Designing a minibinder against a DUF4920 domain protein

The target was a DUF4920 domain-containing protein from Cytophagales, with this sequence: MKTSILSLLVTIFTSLAVYAQSDKAPSYFGEKIDAENANDVTELPEMMADQNELTAKVKGTVQAVCQAKGCWMDIDLGNGEVMKVKFKDYGFFVPKDIAGSNVVMEGIARREMVDVETLQHYAEDAGKSEEEVAAIKDPEEKYTFEAIGVIVQ

The starting binder had 64 residues: QPYYYYYVYEDFQRDPRLARNLIRVILKQGIPPEQFSEEEREFFRRYASPEQLRQLRELGILPQ

Predicted structure:
């Protein structure tokens, strides 16, 4: 009887310790939005097959945040590329320490075809070597997002 | 990487009010003055409003 009661109490404490694990509460930046019906950001290329601008609610993983000005973040597109996110009117920002976090955001997605000459010009201005510039041979589609609101989960 | 630098910079060139909005947001963060780079200080000199320049000097981010 005493041994059975002790075993039950140990089990209860173990369960309570598991329940005491905290989940991070979501944080809201910009206009208040909700997380319902967000598309995975990896769906944007398909969603934008016939259009260069789309009002959307999307979810993704933060790859990087601007450490200097706080004016942009990179969202992993899942294809080895990132989507650059800027904030409407630069009137709000996200915390600089959220790389690896999941986000939901609402705003305008844009798709732009950038030609080879333009890509090479940008690479030269960024200080890439002549070899690196010459390796750019194909135009690239680029995705950007102007967020009106962001949830950091 | 190189082209998103131009995306942000072009916005400020087209509409300097956007740069002033960003400066307002930065000023709310309470960043210690020594943490700003010279490039950030040059950005402030170029785009800050007269009122923002006064605040930046009072905080020790820009010289008097």
């Amino acid at each position: 009887m005493k041994t059975s009661i002790l075993s039950l109490l140990v089990t209860i404490f173990t369960s309570l310790a598991v329940y005491a694990q905290s989940d991070k509460a979501p944080s809201y930046f910009g206009e208040k939005i909700d997380a319902e019906n967000a598309n995975d950001v990896t769906e944007l290329p398909e969603m934008m097959a016939d259009q260069n601008e789309l009002t959307a609610k999307v979810k993704g993983t933060v790859q990087a945040v601007c450490q200097a000005k706080g004016c942009w973040m990179d969202i992993d597109l899942g294809n080895g590329e990132v989507m650059k996110v800027k904030f409407k009117d630069y009137g709000f920002f996200v915390p600089k320490d959220i790389a690896g976090s999941n986000v939901v955001m609402e705003g305008i997605a844009r798709r732009e075809m950038v030609d080879v000459e333009t890509l090479q010009h940008y690479a030269e201005d960024a200080g890439k070597s002549e070899e690196e510039v010459a390796a750019i041979k194909d135009p690239e589609e680029k995705y950007t997002f102007e967020a009106i609101g962001v949830i950091v989960q | 990487q190189p082209y998103y630098y131009y995306y942000v910079y072009e916005d400020f060139q087209r509409d300097p009010r956007l740069a002033r909005n960003l400066i307002r947001v930065i000023l709310k963060q309470g960043i210690p003055p020594e943490q700003f780079s010279e490039e950030e200080r040059e950005f402030f000199r170029r785009y800050a409003s007269p009122e923002q320049l006064r605040q930046l000097r009072e905080l020790g981010i820009l010289p008097q």

The site lay mostly on two target loops, one running from Cys66 to Trp72 and the other from Asp89 to Phe93, with Lys84 and Lys86 on a strand and Asp125 in a helix. The binder met it mainly through three helices. All structures and binding effects here were predicted from computer models, not measured. Each step was compared with the working design, the best one up to that point.

In the first step, N21L, R24K and F43A together were predicted to compromise affinity. Binder Asn21 had hydrogen-bonded to the backbone of target Asp89, Arg24 had grazed target Gly91, and Phe43 had rested against target Lys69. The variant could not be placed reliably, and no single replacement could be blamed.

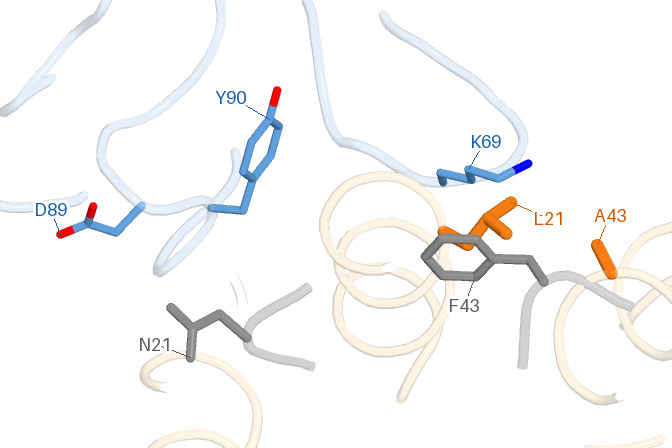
N21L and F43A overlaid on the earlier pose near target Lys69, Asp89 and Tyr90, with old side chains gray, new ones orange and target residues blue. Here and below, any dashes link polar atoms that lie close in one sampled model; the text goes by what most predictions agree on, which may be fewer bonds.

Following L22M, predicted binding was enhanced. In the binder's second helix, Leu22 had touched target Cys71, whereas methionine reached Phe93 as well. Its longer, flexible side chain probably suited the nonpolar space between the loops. Binder Glu40 also gained a salt bridge to target Lys69, although Tyr6 stopped packing against target Asp125. This became the working design.

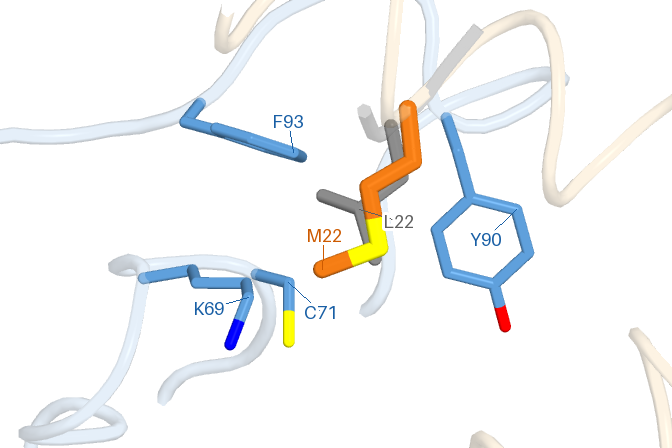
L22M with target Lys69, Cys71, Tyr90 and Phe93.

Modeling suggested that, upon M22D, the binder lost much of its affinity. No dependable pose remained. A short, charged aspartate would be costly to bury between target Cys71 and Phe93, and the working design kept methionine.

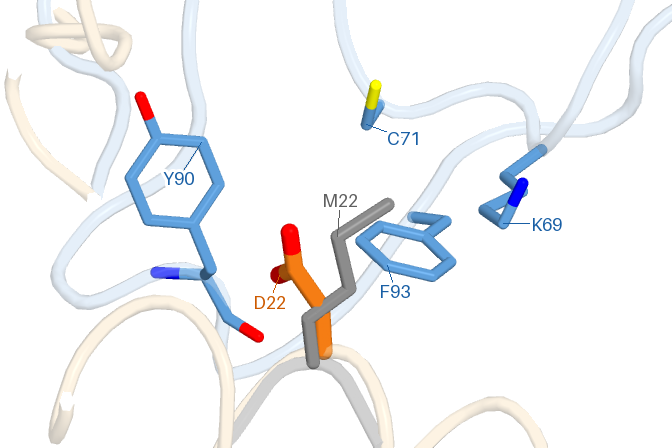
M22D overlaid on the earlier pose near target Lys69, Cys71, Tyr90 and Phe93.

The next replacement was N21T, and the predicted outcome was a decline. The hydrogen bond from binder Asn21 to the target Asp89 backbone disappeared, the pose shifted, and threonine only brushed target Asp89, Tyr90 and Gly91. Though polar, it was probably too short to stand in for the amide.

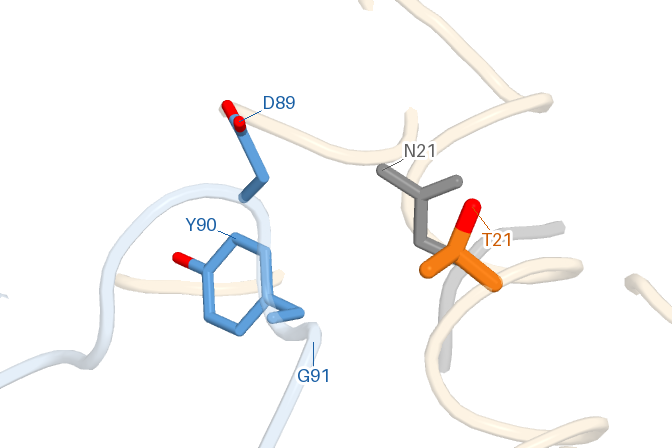
N21T with target Asp89, Tyr90 and Gly91.

G30I left the binder about as potent as before in the model. Neither residue at this loop position made lasting contact with the target. The pose moved, bringing binder Pro2 against target Ala126 and Tyr6 against target Asp125, but without clear benefit, so glycine stayed.

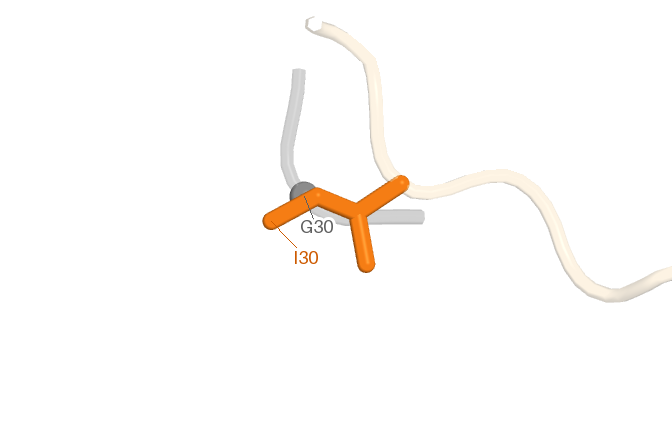
G30I, with no target residue close enough to be drawn.

With D11G and M22F, the modeled interface was likely far worse than that of the working design, and no convincing pose emerged. In the binder's first helix, Asp11 had formed a salt bridge to target Lys86 while hydrogen-bonding to and packing against Tyr90. Glycine could do none of this and tends to loosen helices, while phenylalanine put a rigid ring where Met22 had fitted. This step could not separate the two effects.

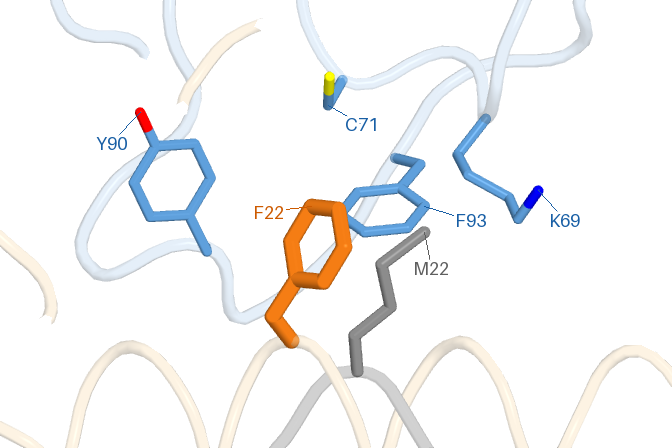
M22F with target Lys69, Cys71, Tyr90 and Phe93.

The combination of E10D, D11N and E40D was predicted to compromise affinity severely, again leaving the pose uncertain. Binder Glu10 had no regular partner, but Asp11 and Glu40 had paired with target Lys86 and Lys69. These seemingly conservative replacements neutralized one salt-bridging side chain and shortened the other.

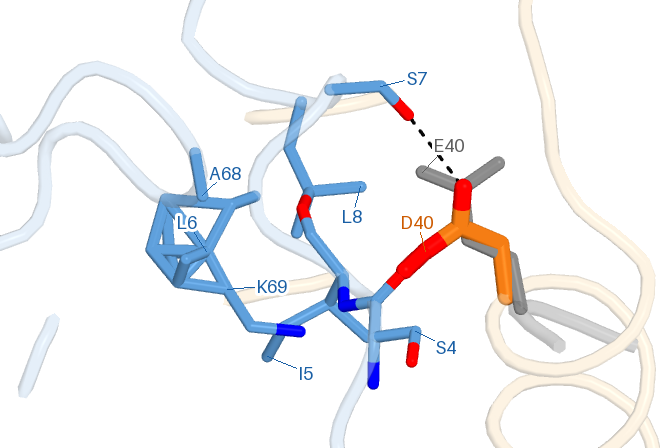
E40D with target Ala68, Lys69 and the stretch from Ser4 to Leu8.

Following D11N alone, predicted binding was greatly reduced, with no reliable placement on the target. Asparagine has nearly the shape of aspartate and can still form hydrogen bonds, so the missing charge opposite target Lys86 was the likeliest cause. This replacement could by itself have accounted for the previous result.

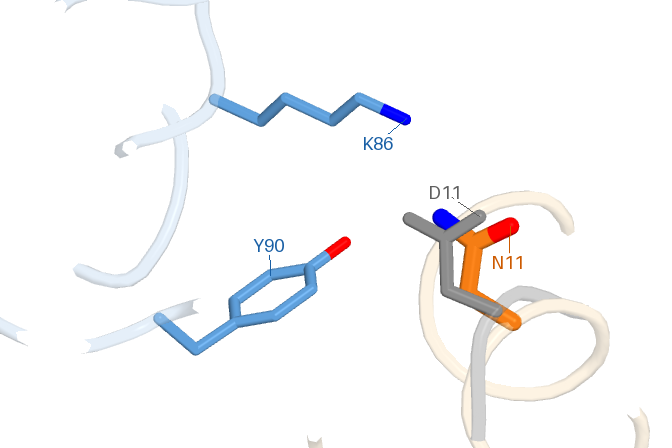
D11N overlaid on the earlier pose near target Lys86 and Tyr90.

Modeling suggested that, upon V8L and Q29M, the binder gained affinity. In the working design, Val8 had touched only target Tyr90, whereas leucine also reached Cys71 and Trp72. Binder Gln29 had skimmed target Phe93, and methionine settled against it. Nearby, binder Tyr4 traded its packing on target Trp72 for a backbone hydrogen bond, and both Tyr4 and Tyr5 met target Ala68. Fuller nonpolar contact plausibly explained the gain, though neither replacement could claim it alone. Both were carried forward.

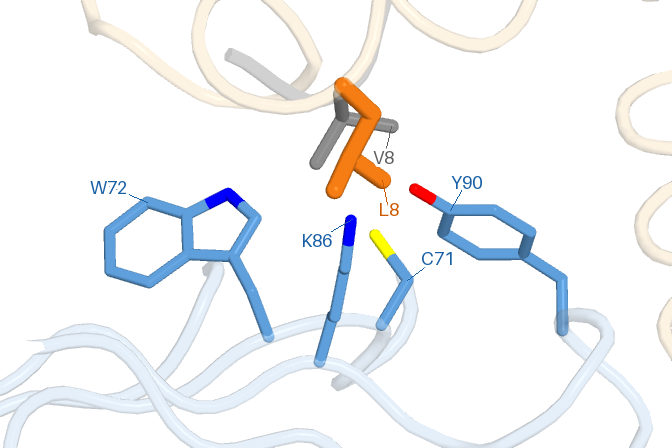
V8L with target Cys71, Trp72, Lys86 and Tyr90.

The binder next received Y5I, Y6D and D11N, and the predicted outcome was a steep decline, with no trustworthy pose. Binder Tyr5 had lain against target Ala68 and Cys71, and Tyr6 against target Asp125, which a new aspartate might repel. Because D11N had been so damaging alone, little could be learned about the tyrosines.

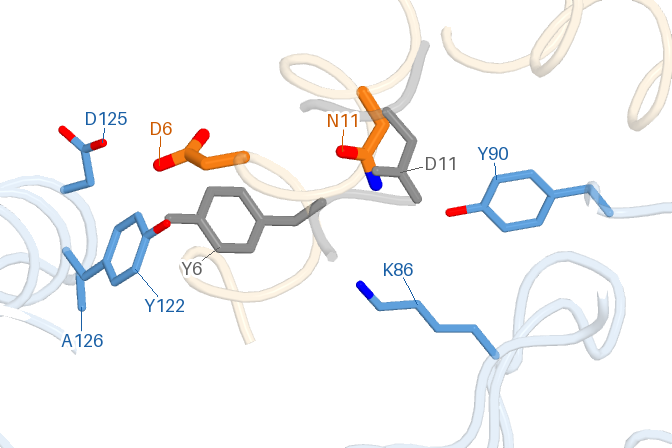
D11N and Y6D with target Lys86, Tyr90, Tyr122, Asp125 and Ala126.

E10D made the binder neither clearly more nor clearly less potent in the model. Neither side chain engaged the target consistently, in contrast to the neighboring binder Asp11. An acid's value evidently depended on having a partner. The working design kept Glu10.

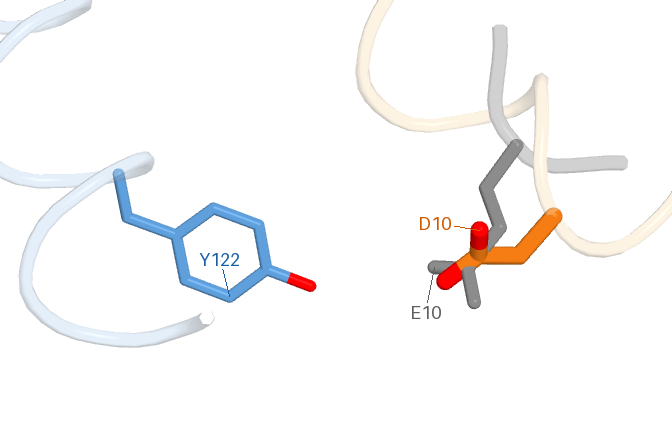
E10D with target Tyr122.

For Y6A, V25P and E40W, the computed interface was likely much poorer, and the binder found no well-defined position. Alanine removed the ring beside target Asp125, and tryptophan removed the charge facing target Lys69. Proline replaced a valine that had covered target Gly91 and Phe93, and may have bent the second helix. Any of these could have contributed.

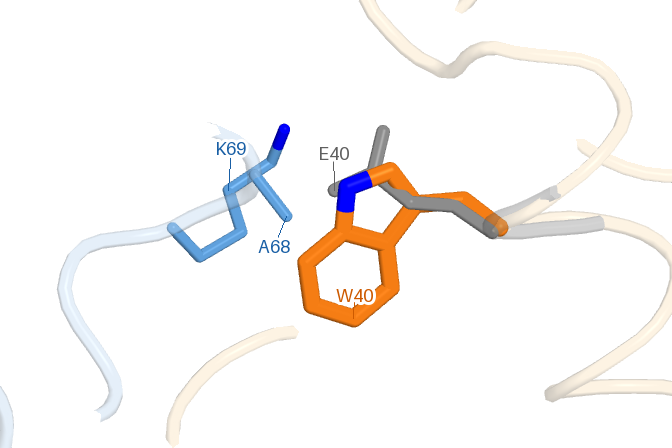
E40W overlaid on the earlier pose near target Ala68 and Lys69.

Together, Y3Q, L8V and L18N were predicted to compromise affinity heavily. Binder position 3 lost its packing and hydrogen bond with target Ala126. Position 8 gave up target Cys71 and Trp72, and position 18 gave up target Asp89, leaving both on Tyr90 alone. Smaller or more polar side chains thus covered less of the site, although their separate costs were unknown.

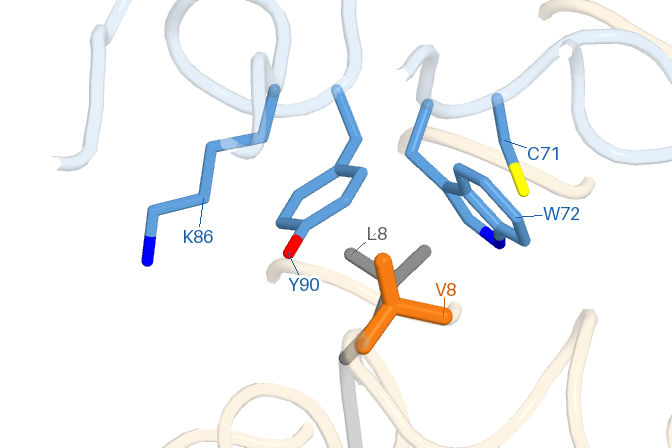
L8V with target Cys71, Trp72, Lys86 and Tyr90.

Following I31L, predicted binding was enhanced. Both residues in this binder loop packed against target Lys69, but now Met29 did too, and Gln35 made a backbone hydrogen bond to it. Moving the side-chain branch outward may have let the loop close around the lysine, whose long stem offers nonpolar surface. Leu31 joined the working design.

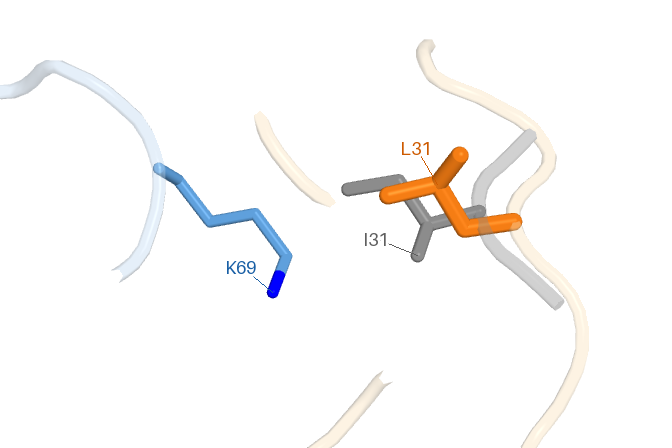
I31L with target Lys69.

Modeling suggested that, upon L8F, the binder lost affinity. Phenylalanine touched the same target residues, Cys71, Trp72 and Tyr90, and binder Tyr4 and Val25 gained contacts with target Cys71 and Phe92, respectively. However, Tyr4 lost target Gln67 and its backbone hydrogen bond to Trp72, while Tyr5 left target Ala68. The bulkier ring seemed to displace the start of the first helix, and leucine was retained.

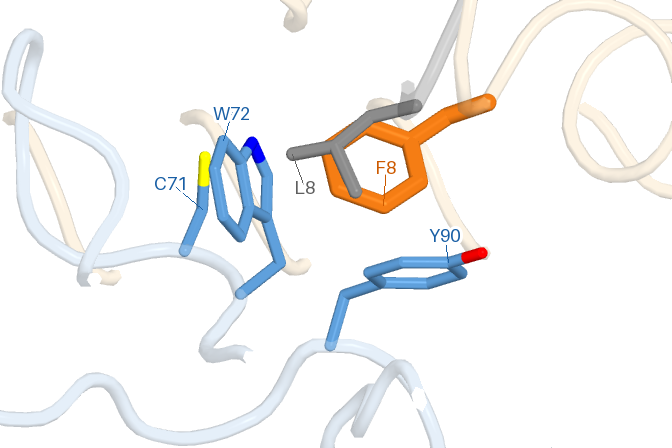
L8F with target Cys71, Trp72 and Tyr90.

Then came Y4P and Y7P, and the predicted outcome was a decline. Binder position 4 lost its hold on target Gln67, Ala68 and Trp72, while position 7 kept target Lys84 but lost Trp72. Proline lacks the backbone hydrogen needed within a helix, so Pro7 may have distorted this segment, though the pair left that open.

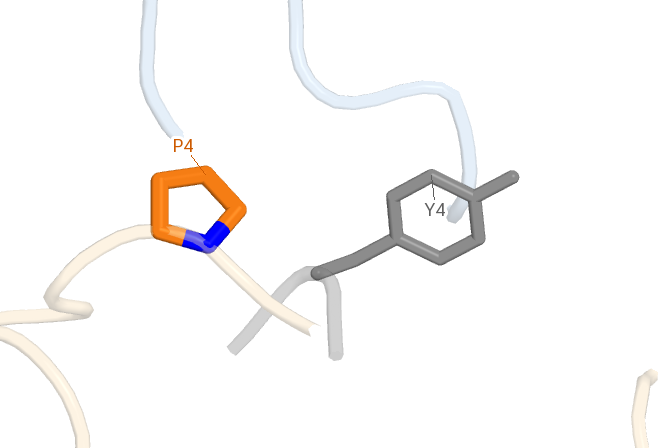
Y4P with the old binder overlaid on the new pose and no target residue close enough to be drawn.

Y3F, Y4P and Q35E rendered the binder more potent in the model. This time Pro4 preserved both the packing on target Ala68 and the backbone hydrogen bond to Trp72, and binder Tyr7 gained a backbone hydrogen bond to target Lys86. Proline is often comfortable at the start of a helix. Binder Phe3, previously an unengaged tyrosine, only grazed target Ala68, Glu35 kept the backbone bond to target Lys69, and Glu40 lost contact with Ala68. The credit could not be divided here, and all three replacements were kept.

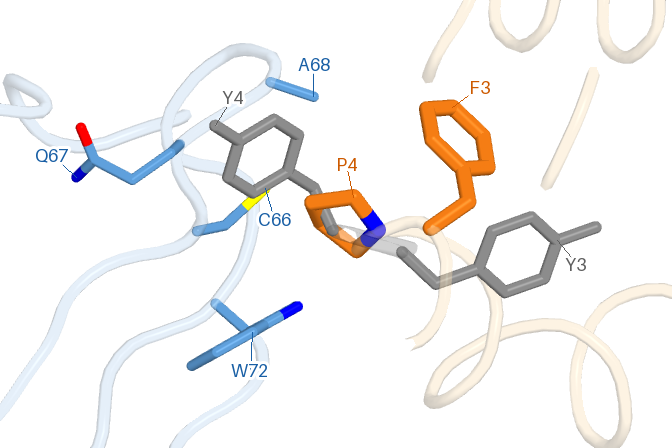
Y4P and Y3F with target Cys66, Gln67, Ala68 and Trp72.

With M22F alone, the modeled interface was likely worse than that of the working design. The ring met target Cys71, Tyr90 and Phe93, just as methionine had. Yet binder Tyr5 left target Cys66 and Ala68, and Tyr7 lost its bond to target Lys86. As at position 8, extra bulk apparently cost contacts elsewhere.

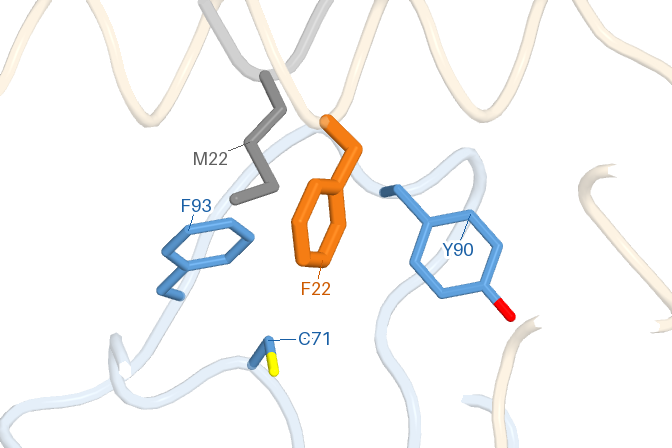
M22F with target Cys71, Tyr90 and Phe93.

The reversal P4Y was predicted to compromise affinity. Tyrosine still touched target Ala68, and binder Tyr6 picked up target His121, but the backbone bond to target Trp72 vanished, along with the same Tyr5 and Tyr7 contacts lost in the previous step. This isolated a benefit of Pro4 in this setting, perhaps from holding the helix's first turn in place.

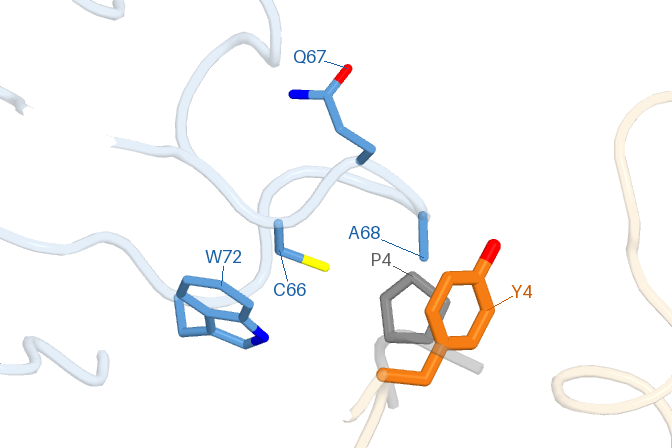
P4Y with target Cys66, Gln67, Ala68 and Trp72.

The best design overall therefore carried Y3F, Y4P, V8L, L22M, Q29M, I31L and Q35E. It had a confidently modeled interface and was predicted to bind far better than the starting binder. Its sequence was: QPFPYYYLYEDFQRDPRLARNMIRVILKMGLPPEEFSEEEREFFRRYASPEQLRQLRELGILPQ

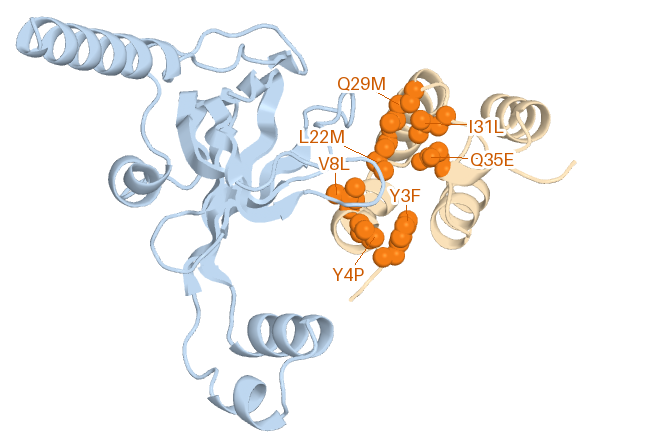
The whole final complex, with the target pale blue, the binder pale orange and side chains differing from the start as orange spheres.

The predictions favored a binder with precisely placed polar groups around a well-fitted nonpolar core. Binder position 11 needed a negative charge facing target Lys86 and Tyr90, and position 21 did best with asparagine reaching the target Asp89 backbone. Leu8 and Met22 fitted the surface formed by target Cys71, Trp72, Tyr90 and Phe93, supported by binder Phe12, Leu18, Val25, Ile26 and Met29. Around target Lys69, the preferred arrangement combined packing from binder Leu31, a backbone bond from position 35 and a salt bridge from Glu40. Pro4, followed by three tyrosines, seated the first helix, while positions 10 and 30 tolerated the replacements tried. The models argued against neutralizing Asp11, shortening Asn21, burying a charge at position 22 and putting phenylalanine at 8 or 22. Less directly, they also discouraged proline deeper within the helices.